# Mutating an antibody against a peptidoglycan binding-like domain

A tryptophan set in a helix is the landmark of this site on the peptidoglycan binding-like domain-containing protein of *Calditerricola satsumensis*. The binder is an antibody Fv. All structures and outcomes here are computed predictions, untested by experiment.

Target: MVIDGPLFGYAGVEYRKLVRGDRGSLVVLVQNRLRAAGYYKGSCHGVFDGATEYAVKRFQRAWGLPVTGLIGWQDYVALGLIE

Starting antibody: VH: EVQLVESGGGLVQPGRSLRLSCAASGFTFSSYDMHWVRQVPGKGLEWVSGINKGGSLTGYVKSVKGRFTISRDNAKNSLYLQMNSLRAEDTALYYCVKANNDDDDGNYFDSWGQGTLVTVSS VL: DIQMTQSPSTLSASVGDRVTITCRASQSIEDFLAWYQQKPGKAPKFLIYKASKLYRGTPSRFSGSGDGTEFSLTISSLQPDDFATYYCLENYEMPRTFGQGTKVEIK

Structure prediction before any mutation:
Amino acid sequence: MVIDGPLFGYAGVEYRKLVRGDRGSLVVLVQNRLRAAGYYKGSCHGVFDGATEYAVKRFQRAWGLPVTGLIGWQDYVALGLIE
Amino acid sequence: EVQLVESGGGLVQPGRSLRLSCAASGFTFSSYDMHWVRQVPGKGLEWVSGINKGGSLTGYVKSVKGRFTISRDNAKNSLYLQMNSLRAEDTALYYCVKANNDDDDGNYFDSWGQGTLVTVSS
Amino acid sequence: DIQMTQSPSTLSASVGDRVTITCRASQSIEDFLAWYQQKPGKAPKFLIYKASKLYRGTPSRFSGSGDGTEFSLTISSLQPDDFATYYCLENYEMPRTFGQGTKVEIK
């Protein structure tokens, strides 16, 4: 799947904007961080599904971030995946 | 067996500063979001500030934003609230509060200390 | 910011009574609502989360209901230990907002 938006590397991982429908190891990382923070209850299966999008919105709302349902730069920083 | 012990309260004049501390034990401090909640004696509860488990996110109630700074030291199992430019309306009992992060769509305030009293009076 | 309004402000009741406290949110908070009990000189005690789920150690005579904007806490048969002040808290967005409290007093 081709995802629009800039790619950037951090600590050996190539990060990109994540949206509903995306798959892969970045989605697993985000799902793990959202679950550890208490916003996601599902398995960390690496599919950015509706449950994942809902968890992203909950996280964003709880901390005063833009409530987009997407994972961008600010969200990666907030999740502690990048600095 | 969660224990939260606040300290650093006292009587101060308006415009002065205080730093509150909270010593945490009985849980893995670095795994949980932490908050400060205050209560004017005999009155209701007001959320003041929160900080996420990693310290990368903070939040403040509007009346204290720019004057108060929440911080944590996960190595020392300690939560802090730096209170600058104190006002009479900041007079309250300040509670250290632990949020639950690990079940049932957590982040509910599940454990509270006994509070430390801050009195701001001329 | 979300406003949380409790009613009544004070409730007089006798042991054995069924009591209901309500909490209204100024906008939908889904079911992200908690209830706390506080006795004089003590910190609040966590009772109910997610509008209706009992926190461990909460007696079964307590129940919570609601979603969206209207919520209630019910004590099915009031016990002496239940005379206290009760607060709702929205756990939906920053800033977190408490209701103003409901004092349950002996009649």
């Amino acid at each position: 799947m081709v995802i629009d938006g800039p790619l950037f590397g951090y600590a050996g991982v190539e990060y990109r904007k994540l949206v509903r429908g995306d798959r892969g190891s970045l989605v697993v990382l985000v799902q793990n961080r959202l679950r550890a923070a208490g916003y996601y209850k599902g398995s960390c299966h690496g599919v950015f599904d509706g449950a994942t999008e809902y968890a992203v919105k909950r996280f964003q709302r709880a901390w005063g971030l833009p409530v987009t349902g997407l994972i961008g730069w600010q969200d990666y920083v907030a999740l502690g995946l990048i600095e | 067996e969660v224990q939260l012990v606040e300290s650093g309260g006292g009587l101060v004049q308006p415009g002065r500063s205080l730093r509150l501390s909270c010593a945490a034990s009985g849980f893995t401090f670095s795994s949980y979001d932490m908050h400060w909640v205050r209560q004017v004696p005999g009155k209701g509860l007001e959320w003041v500030s929160g900080i996420n488990k990693g310290g990368s996110l903070t939040g403040y109630v509007k009346s204290v934003k720019g004057r108060f700074t929440i911080s944590r030291d996960n190595a020392k199992n300690s939560l802090y609230l730096q209170m600058n430019s104190l006002r009479a309306e900041d007079t309250a009992l300040y509670y250290c509060v632990k949020a639950n992060n690990d079940d049932d769509d957590g982040n509910y305030f599940d454990s509270w200390g006994q509070g430390t009293l801050v009195t701001v009076s001329s | 910011d979300i406003q949380m309004t409790q009613s009544p402000s004070t409730l007089s009741a006798s042991v054995g009574d069924r009591v209901t406290i309500t909490c209204r949110a100024s906008q939908s908070i889904e079911d992200f609502l908690a209830w706390y009990q506080q006795k004089p000189g003590k910190a609040p005690k966590f009772l109910i989360y997610k509008a209706s789920k009992l926190y461990r150690g909460t007696p079964s005579r307590f129940s919570g209901s609601g979603d969206g904007t209207e919520f209630s806490l019910t004590i099915s048969s009031l016990q002496p230990d239940d005379f206290a002040t009760y607060y709702c808290l929205e756990n939906y967005e920053m800033p977190r907002t408490f209701g103003q409290g409901t004092k349950v007093e002996i009649k």

Antibody residues are labelled HC (heavy chain) or LC (light chain) and numbered sequentially along each chain. Unlabelled residues are the target's. Each variant is built from and compared with the incumbent, the best design so far.

## HC serine 56 to threonine, HC asparagine 107 to histidine

This pair is expected to enhance affinity and becomes the incumbent. In CDR-H3, HC His107 keeps asparagine's packing against Tyr39 and hydrogen bond to the Ala37 backbone, but trades a bond to Tyr39 for one to the Gly38 backbone. HC Thr56 loses serine's bond to Ala78. Neither mutation can be credited alone.

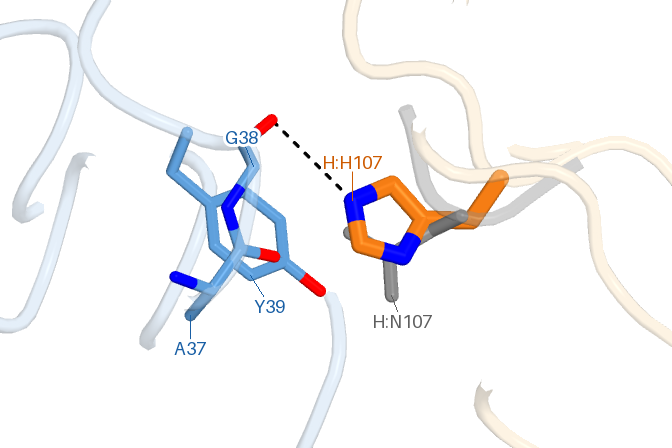
HC asparagine 107 (gray) to histidine (orange), beside target Ala37, Gly38 and Tyr39 (blue). Here and below, any dashes link polar atoms that lie close in one sampled model; the text counts only contacts that most of the models share.

## HC aspartate 33 to tyrosine, HC glycine 106 to alanine

The variant ranks lower and is dropped. Both positions previously only grazed the target; now HC Tyr33 rests against Ala37 and Trp63, and HC Ala106 against Gly38. However, HC Asn52 leaves Trp63 and HC Asp105 loses its backbone bond to Arg58, so the added bulk may disturb neighbours.

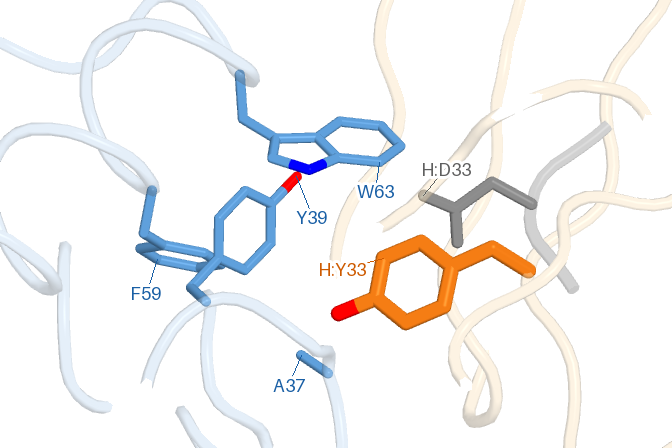
HC aspartate 33 to tyrosine, with target Ala37 and Trp63.

## HC leucine 57 to isoleucine, LC glutamate 93 to proline

The result is a far poorer predicted binder. HC Leu57 had nestled against Phe59, Trp63 and Ala78, and LC Glu93 against Arg61, but the variant cannot be placed reliably. Isoleucine's branching or proline's rigidity might distort a loop.

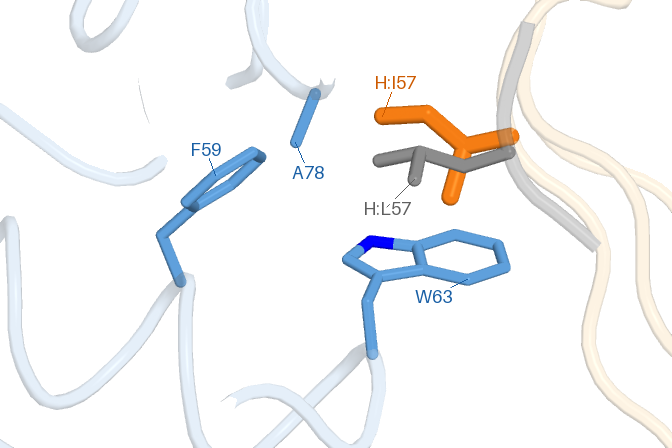
HC leucine 57 to isoleucine, overlaid on the incumbent's pose near target Phe59, Trp63 and Ala78.

## HC leucine 57 to alanine, HC alanine 99 to glutamate

This variant ranks higher, and both mutations are kept. HC Ala57 gives up Phe59 but retains Trp63 and Ala78, while HC Asp33 gains packing against Trp63 and HC Asn52 bonds to the Ala78 backbone. A smaller side chain may let CDR-H2 settle closer. HC position 99 makes no lasting contact either way, though it could act indirectly.

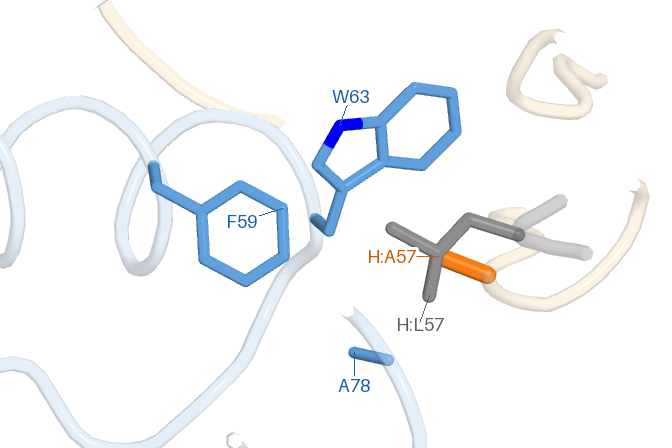
HC leucine 57 to alanine, with target Phe59, Trp63 and Ala78.

## HC asparagine 101 to phenylalanine, HC aspartate 105 to glycine, LC methionine 94 to serine

Together these give a better predicted binder, the new incumbent. HC Phe101 lies against Ala37 and Gly38, which asparagine only brushed; such small residues leave room for a flat ring. HC Gly105 gains a backbone bond to Arg58. LC Ser94 loses Gly64 but preserves the Trp63 contact and a backbone-to-backbone bond with Arg61.

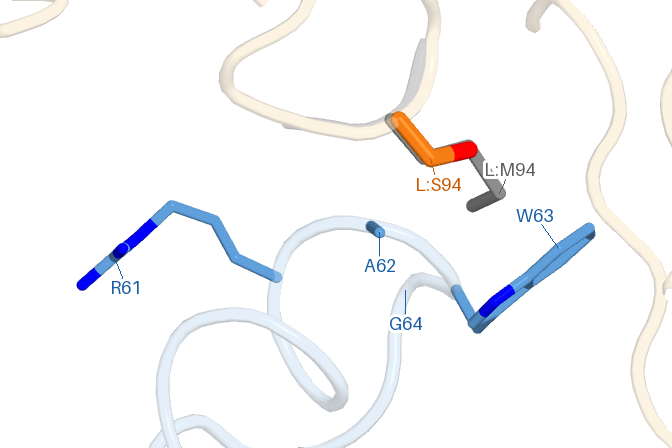
LC methionine 94 to serine, with target Arg61, Trp63 and Gly64.

## HC glycine 50 to phenylalanine, HC alanine 57 to lysine

These mutations are expected to reduce affinity sharply. Both original residues are small and lie near Trp63, so crowding is plausible, but no trustworthy model of the complex emerges to confirm it.

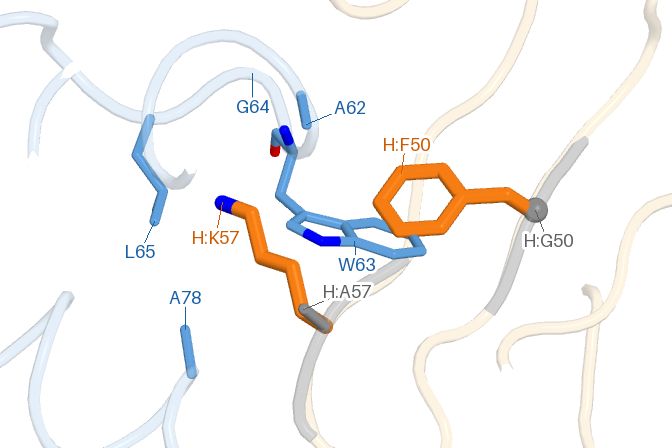
HC glycine 50 to phenylalanine and HC alanine 57 to lysine, overlaid on the incumbent's pose near target Trp63 and Ala78.

## HC phenylalanine 101 to glycine, LC tyrosine 92 to arginine

This combination ranks lower. Removing the HC ring forfeits the packing against Ala37 and Gly38. LC Arg92 still touches Arg61, but now brings two positive charges together. Either change could contribute.

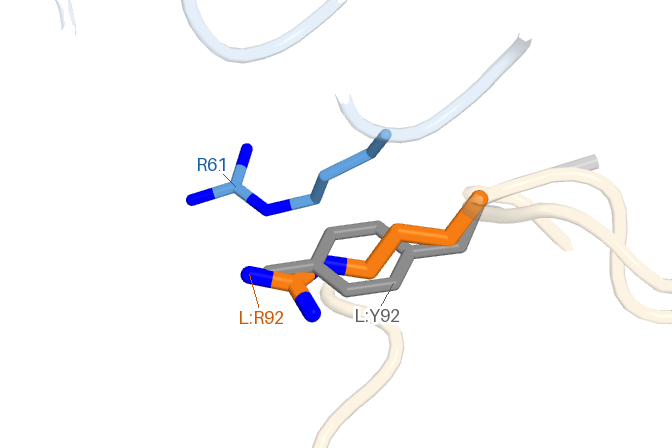
LC tyrosine 92 to arginine, beside target Arg61.

## HC asparagine 52 to methionine, HC aspartate 103 to glutamate, HC histidine 107 to leucine

A poorer predicted binder results. HC Met52 reaches Phe59 but loses the hydrogen bond to Ala78, while HC Leu107 loses the bond to Gly38 and most contact with Tyr39. HC position 103 remains peripheral. Nonpolar side chains cannot bond to the target's backbone, which may explain the decline.

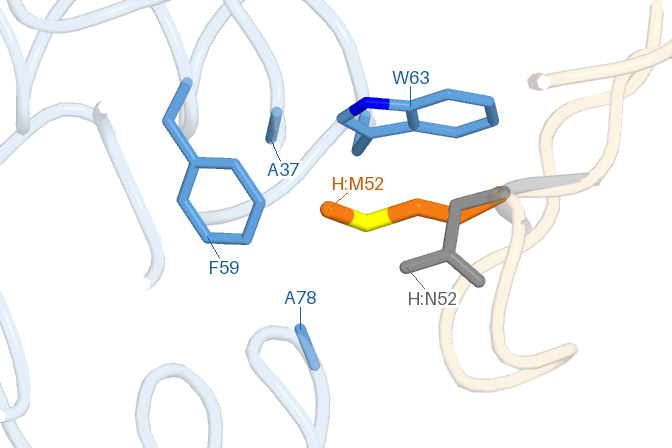
HC asparagine 52 to methionine, with target Phe59, Trp63 and Ala78.

## HC lysine 53 to arginine, LC phenylalanine 32 to glutamate

Predicted affinity is essentially unchanged, so the incumbent stays. HC Arg53 repeats lysine's bond to the Ala36 backbone. LC Glu32 replaces packing against Arg58 with a salt bridge, perhaps an even trade, since pairing charges costs them some hydration.

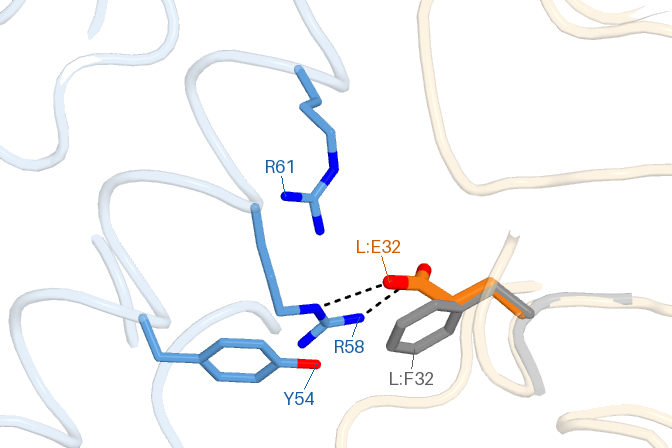
LC phenylalanine 32 to glutamate, with target Tyr54, Arg58 and Arg61.

## HC glycine 105 to asparagine, LC phenylalanine 32 to serine, LC tyrosine 92 to arginine

The variant ranks about level and is not kept. HC Asn105 retains the Arg58 bond and adds packing against Gly38 and Tyr39, while HC Asp104 gains a salt bridge with Lys41. Conversely, LC Ser32 lets go of Arg58 and LC Arg92 puts like charge beside Arg61. Gains and losses may cancel.

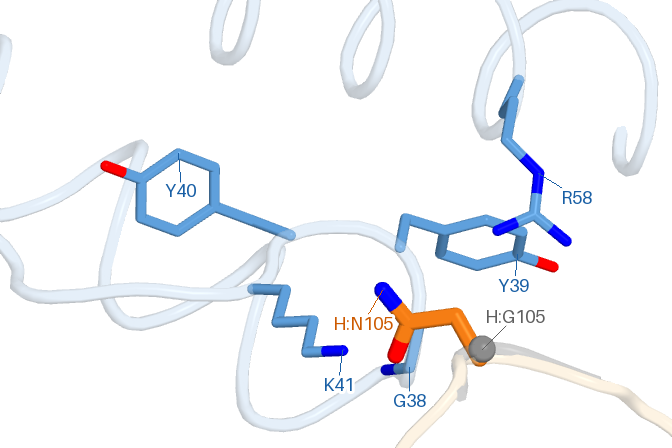
HC glycine 105 to asparagine, with target Gly38, Tyr39 and Arg58.

## HC alanine 57 to arginine, HC phenylalanine 101 to asparagine

This pair is expected to reduce affinity. HC Arg57 adds bonds to the Trp63 and Gly64 backbones, and HC Asn101 still covers Ala37 and Gly38. Yet packing is lost between HC Thr56 and Ala78, and between LC Glu30 and Tyr54. The new bonds may come at the expense of overall fit.

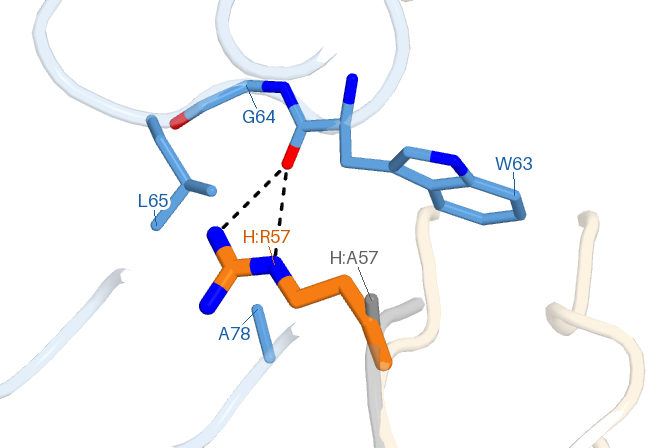
HC alanine 57 to arginine, with target Trp63, Gly64, Leu65 and Ala78.

## HC alanine 57 to arginine, HC histidine 107 to glutamate

This variant ranks far lower, and its placement is uncertain. It combines a long side chain near Trp63 with removal of the histidine that engaged Gly38 and Tyr39. Because the preceding variant accommodates HC Arg57, glutamate is a suspect, though an unproven one.

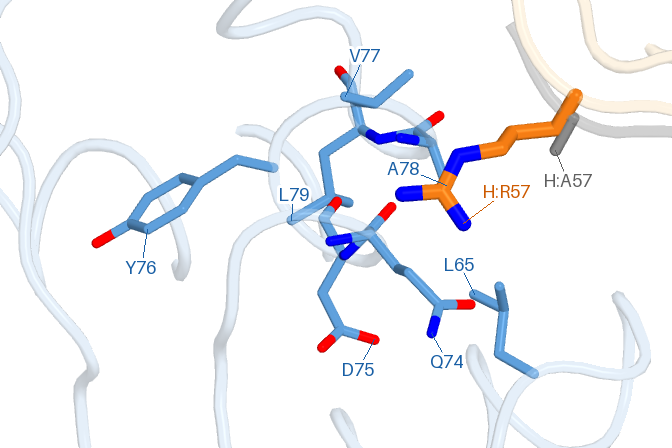
HC alanine 57 to arginine, overlaid on the incumbent's pose near target Leu65, Val77 and Ala78.

## HC threonine 56 to serine, HC phenylalanine 101 to histidine

The ranking hardly moves, and the incumbent remains. HC Ser56 keeps its Ala78 contacts and swaps packing against Gly80 for a bond to its backbone. HC His101 preserves the packing against Ala37 and Gly38 and adds a bond to Ala36, suggesting that either ring fits.

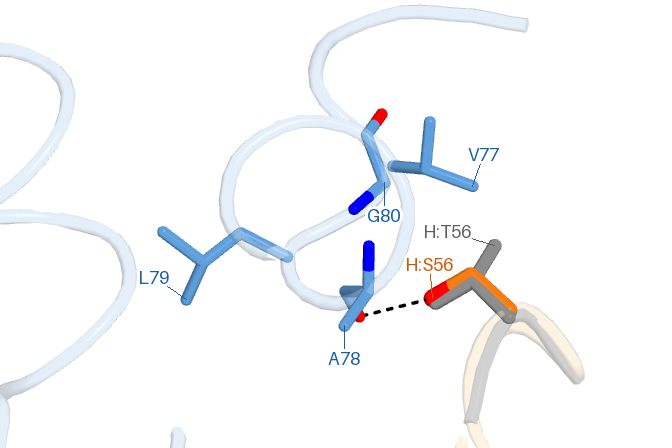
HC threonine 56 to serine, with target Ala78 and Gly80.

## HC glycine 50 to alanine, HC threonine 58 to valine, HC aspartate 103 to lysine

These yield a comparable predicted binder and are not retained. HC Ala50 gains packing against Trp63 as LC Ser94 loses it. HC positions 58 and 103 still only skim Trp63 and Lys41, respectively, which may explain why even charge reversal is tolerated.

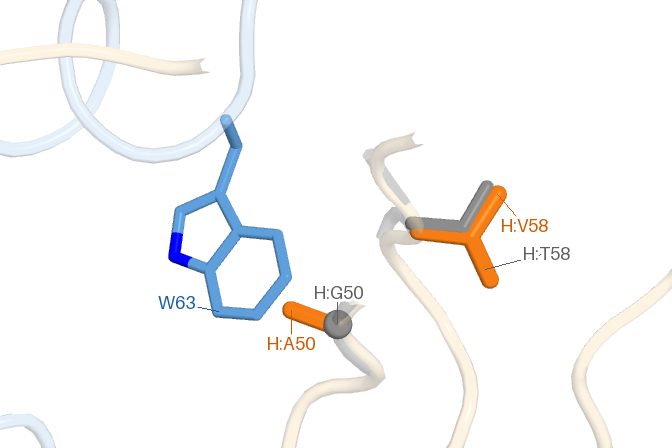
HC glycine 50 to alanine and HC threonine 58 to valine, beside target Trp63.

## HC threonine 56 to serine, HC glycine 105 to serine

No clear affinity change is predicted, so the incumbent stands. The serines keep the bonds to Ala78 and Arg58 and add others to the Gly80 and Gly38 backbones, while HC Asp104 pairs with Lys41. The contacts do not explain the lack of benefit.

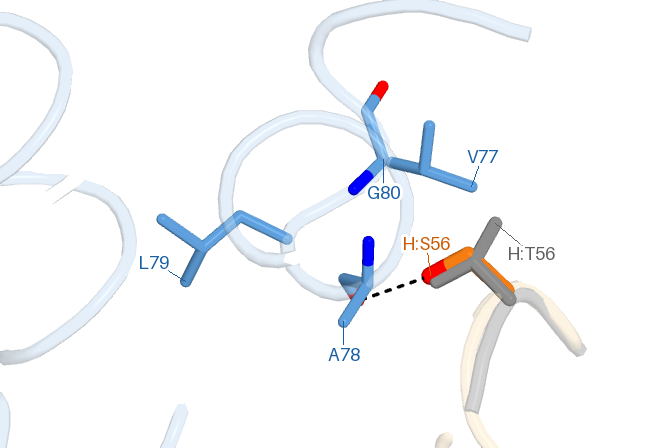
HC threonine 56 to serine, alongside target Val77 through Gly80.

## HC lysine 53 to arginine, LC serine 94 to threonine

This variant ranks alongside the incumbent without replacing it. HC Arg53 keeps the Ala36 bond and adds packing there. LC Thr94 maintains the Arg61 backbone bond but exchanges Trp63 packing for a bond to Ala62. Both conservative changes appear tolerated.

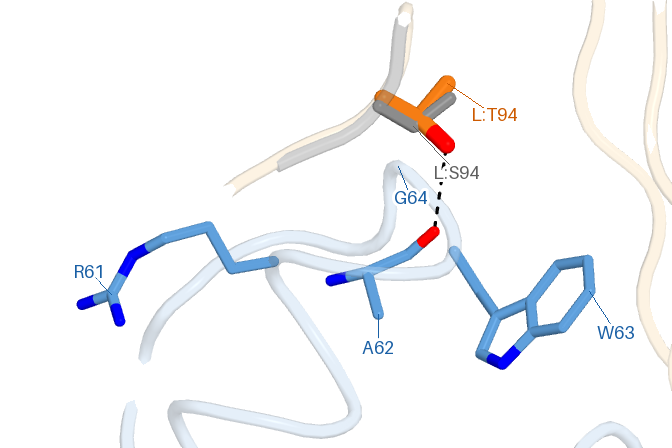
LC serine 94 to threonine, with target Arg61, Ala62 and Trp63.

## The resulting antibody

The best design carries HC Thr56, HC Ala57, HC Glu99, HC Phe101, HC Gly105, HC His107 and LC Ser94. It is a far better predicted binder than the start, with a confidently modelled interface.

Final antibody: VH: EVQLVESGGGLVQPGRSLRLSCAASGFTFSSYDMHWVRQVPGKGLEWVSGINKGGTATGYVKSVKGRFTISRDNAKNSLYLQMNSLRAEDTALYYCVKENFDDDGGHYFDSWGQGTLVTVSS VL: DIQMTQSPSTLSASVGDRVTITCRASQSIEDFLAWYQQKPGKAPKFLIYKASKLYRGTPSRFSGSGDGTEFSLTISSLQPDDFATYYCLENYESPRTFGQGTKVEIK

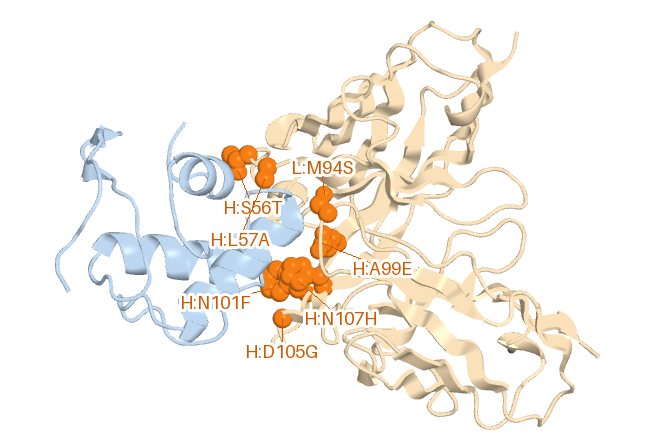
The final complex, with the target pale blue, the antibody pale orange and mutated side chains as orange spheres.

## What the target wants from a binder

The predictions favor surrounding Trp63 with compact side chains: HC Asp33, HC Asn52, HC Ala57 and LC Ser94. They also favor hydrogen bonds to the target's backbone, from HC Asn52 and a hydroxyl at HC position 56 to Ala78, from lysine or arginine at HC position 53 to Ala36, and from HC His107 to Gly38. A ring at HC position 101 suits Ala37 and Gly38. LC Glu30 engages Tyr54, while LC Phe32 and LC Tyr92 lie against Arg58 and Arg61, although both rings are replaceable in some combinations.

The predictions discourage bulk at HC positions 33, 50 and 57, leucine or glutamate at HC position 107, and possibly proline at LC position 93. These preferences are inferred from combined mutations, and extra hydrogen bonds or salt bridges do not reliably raise predicted affinity.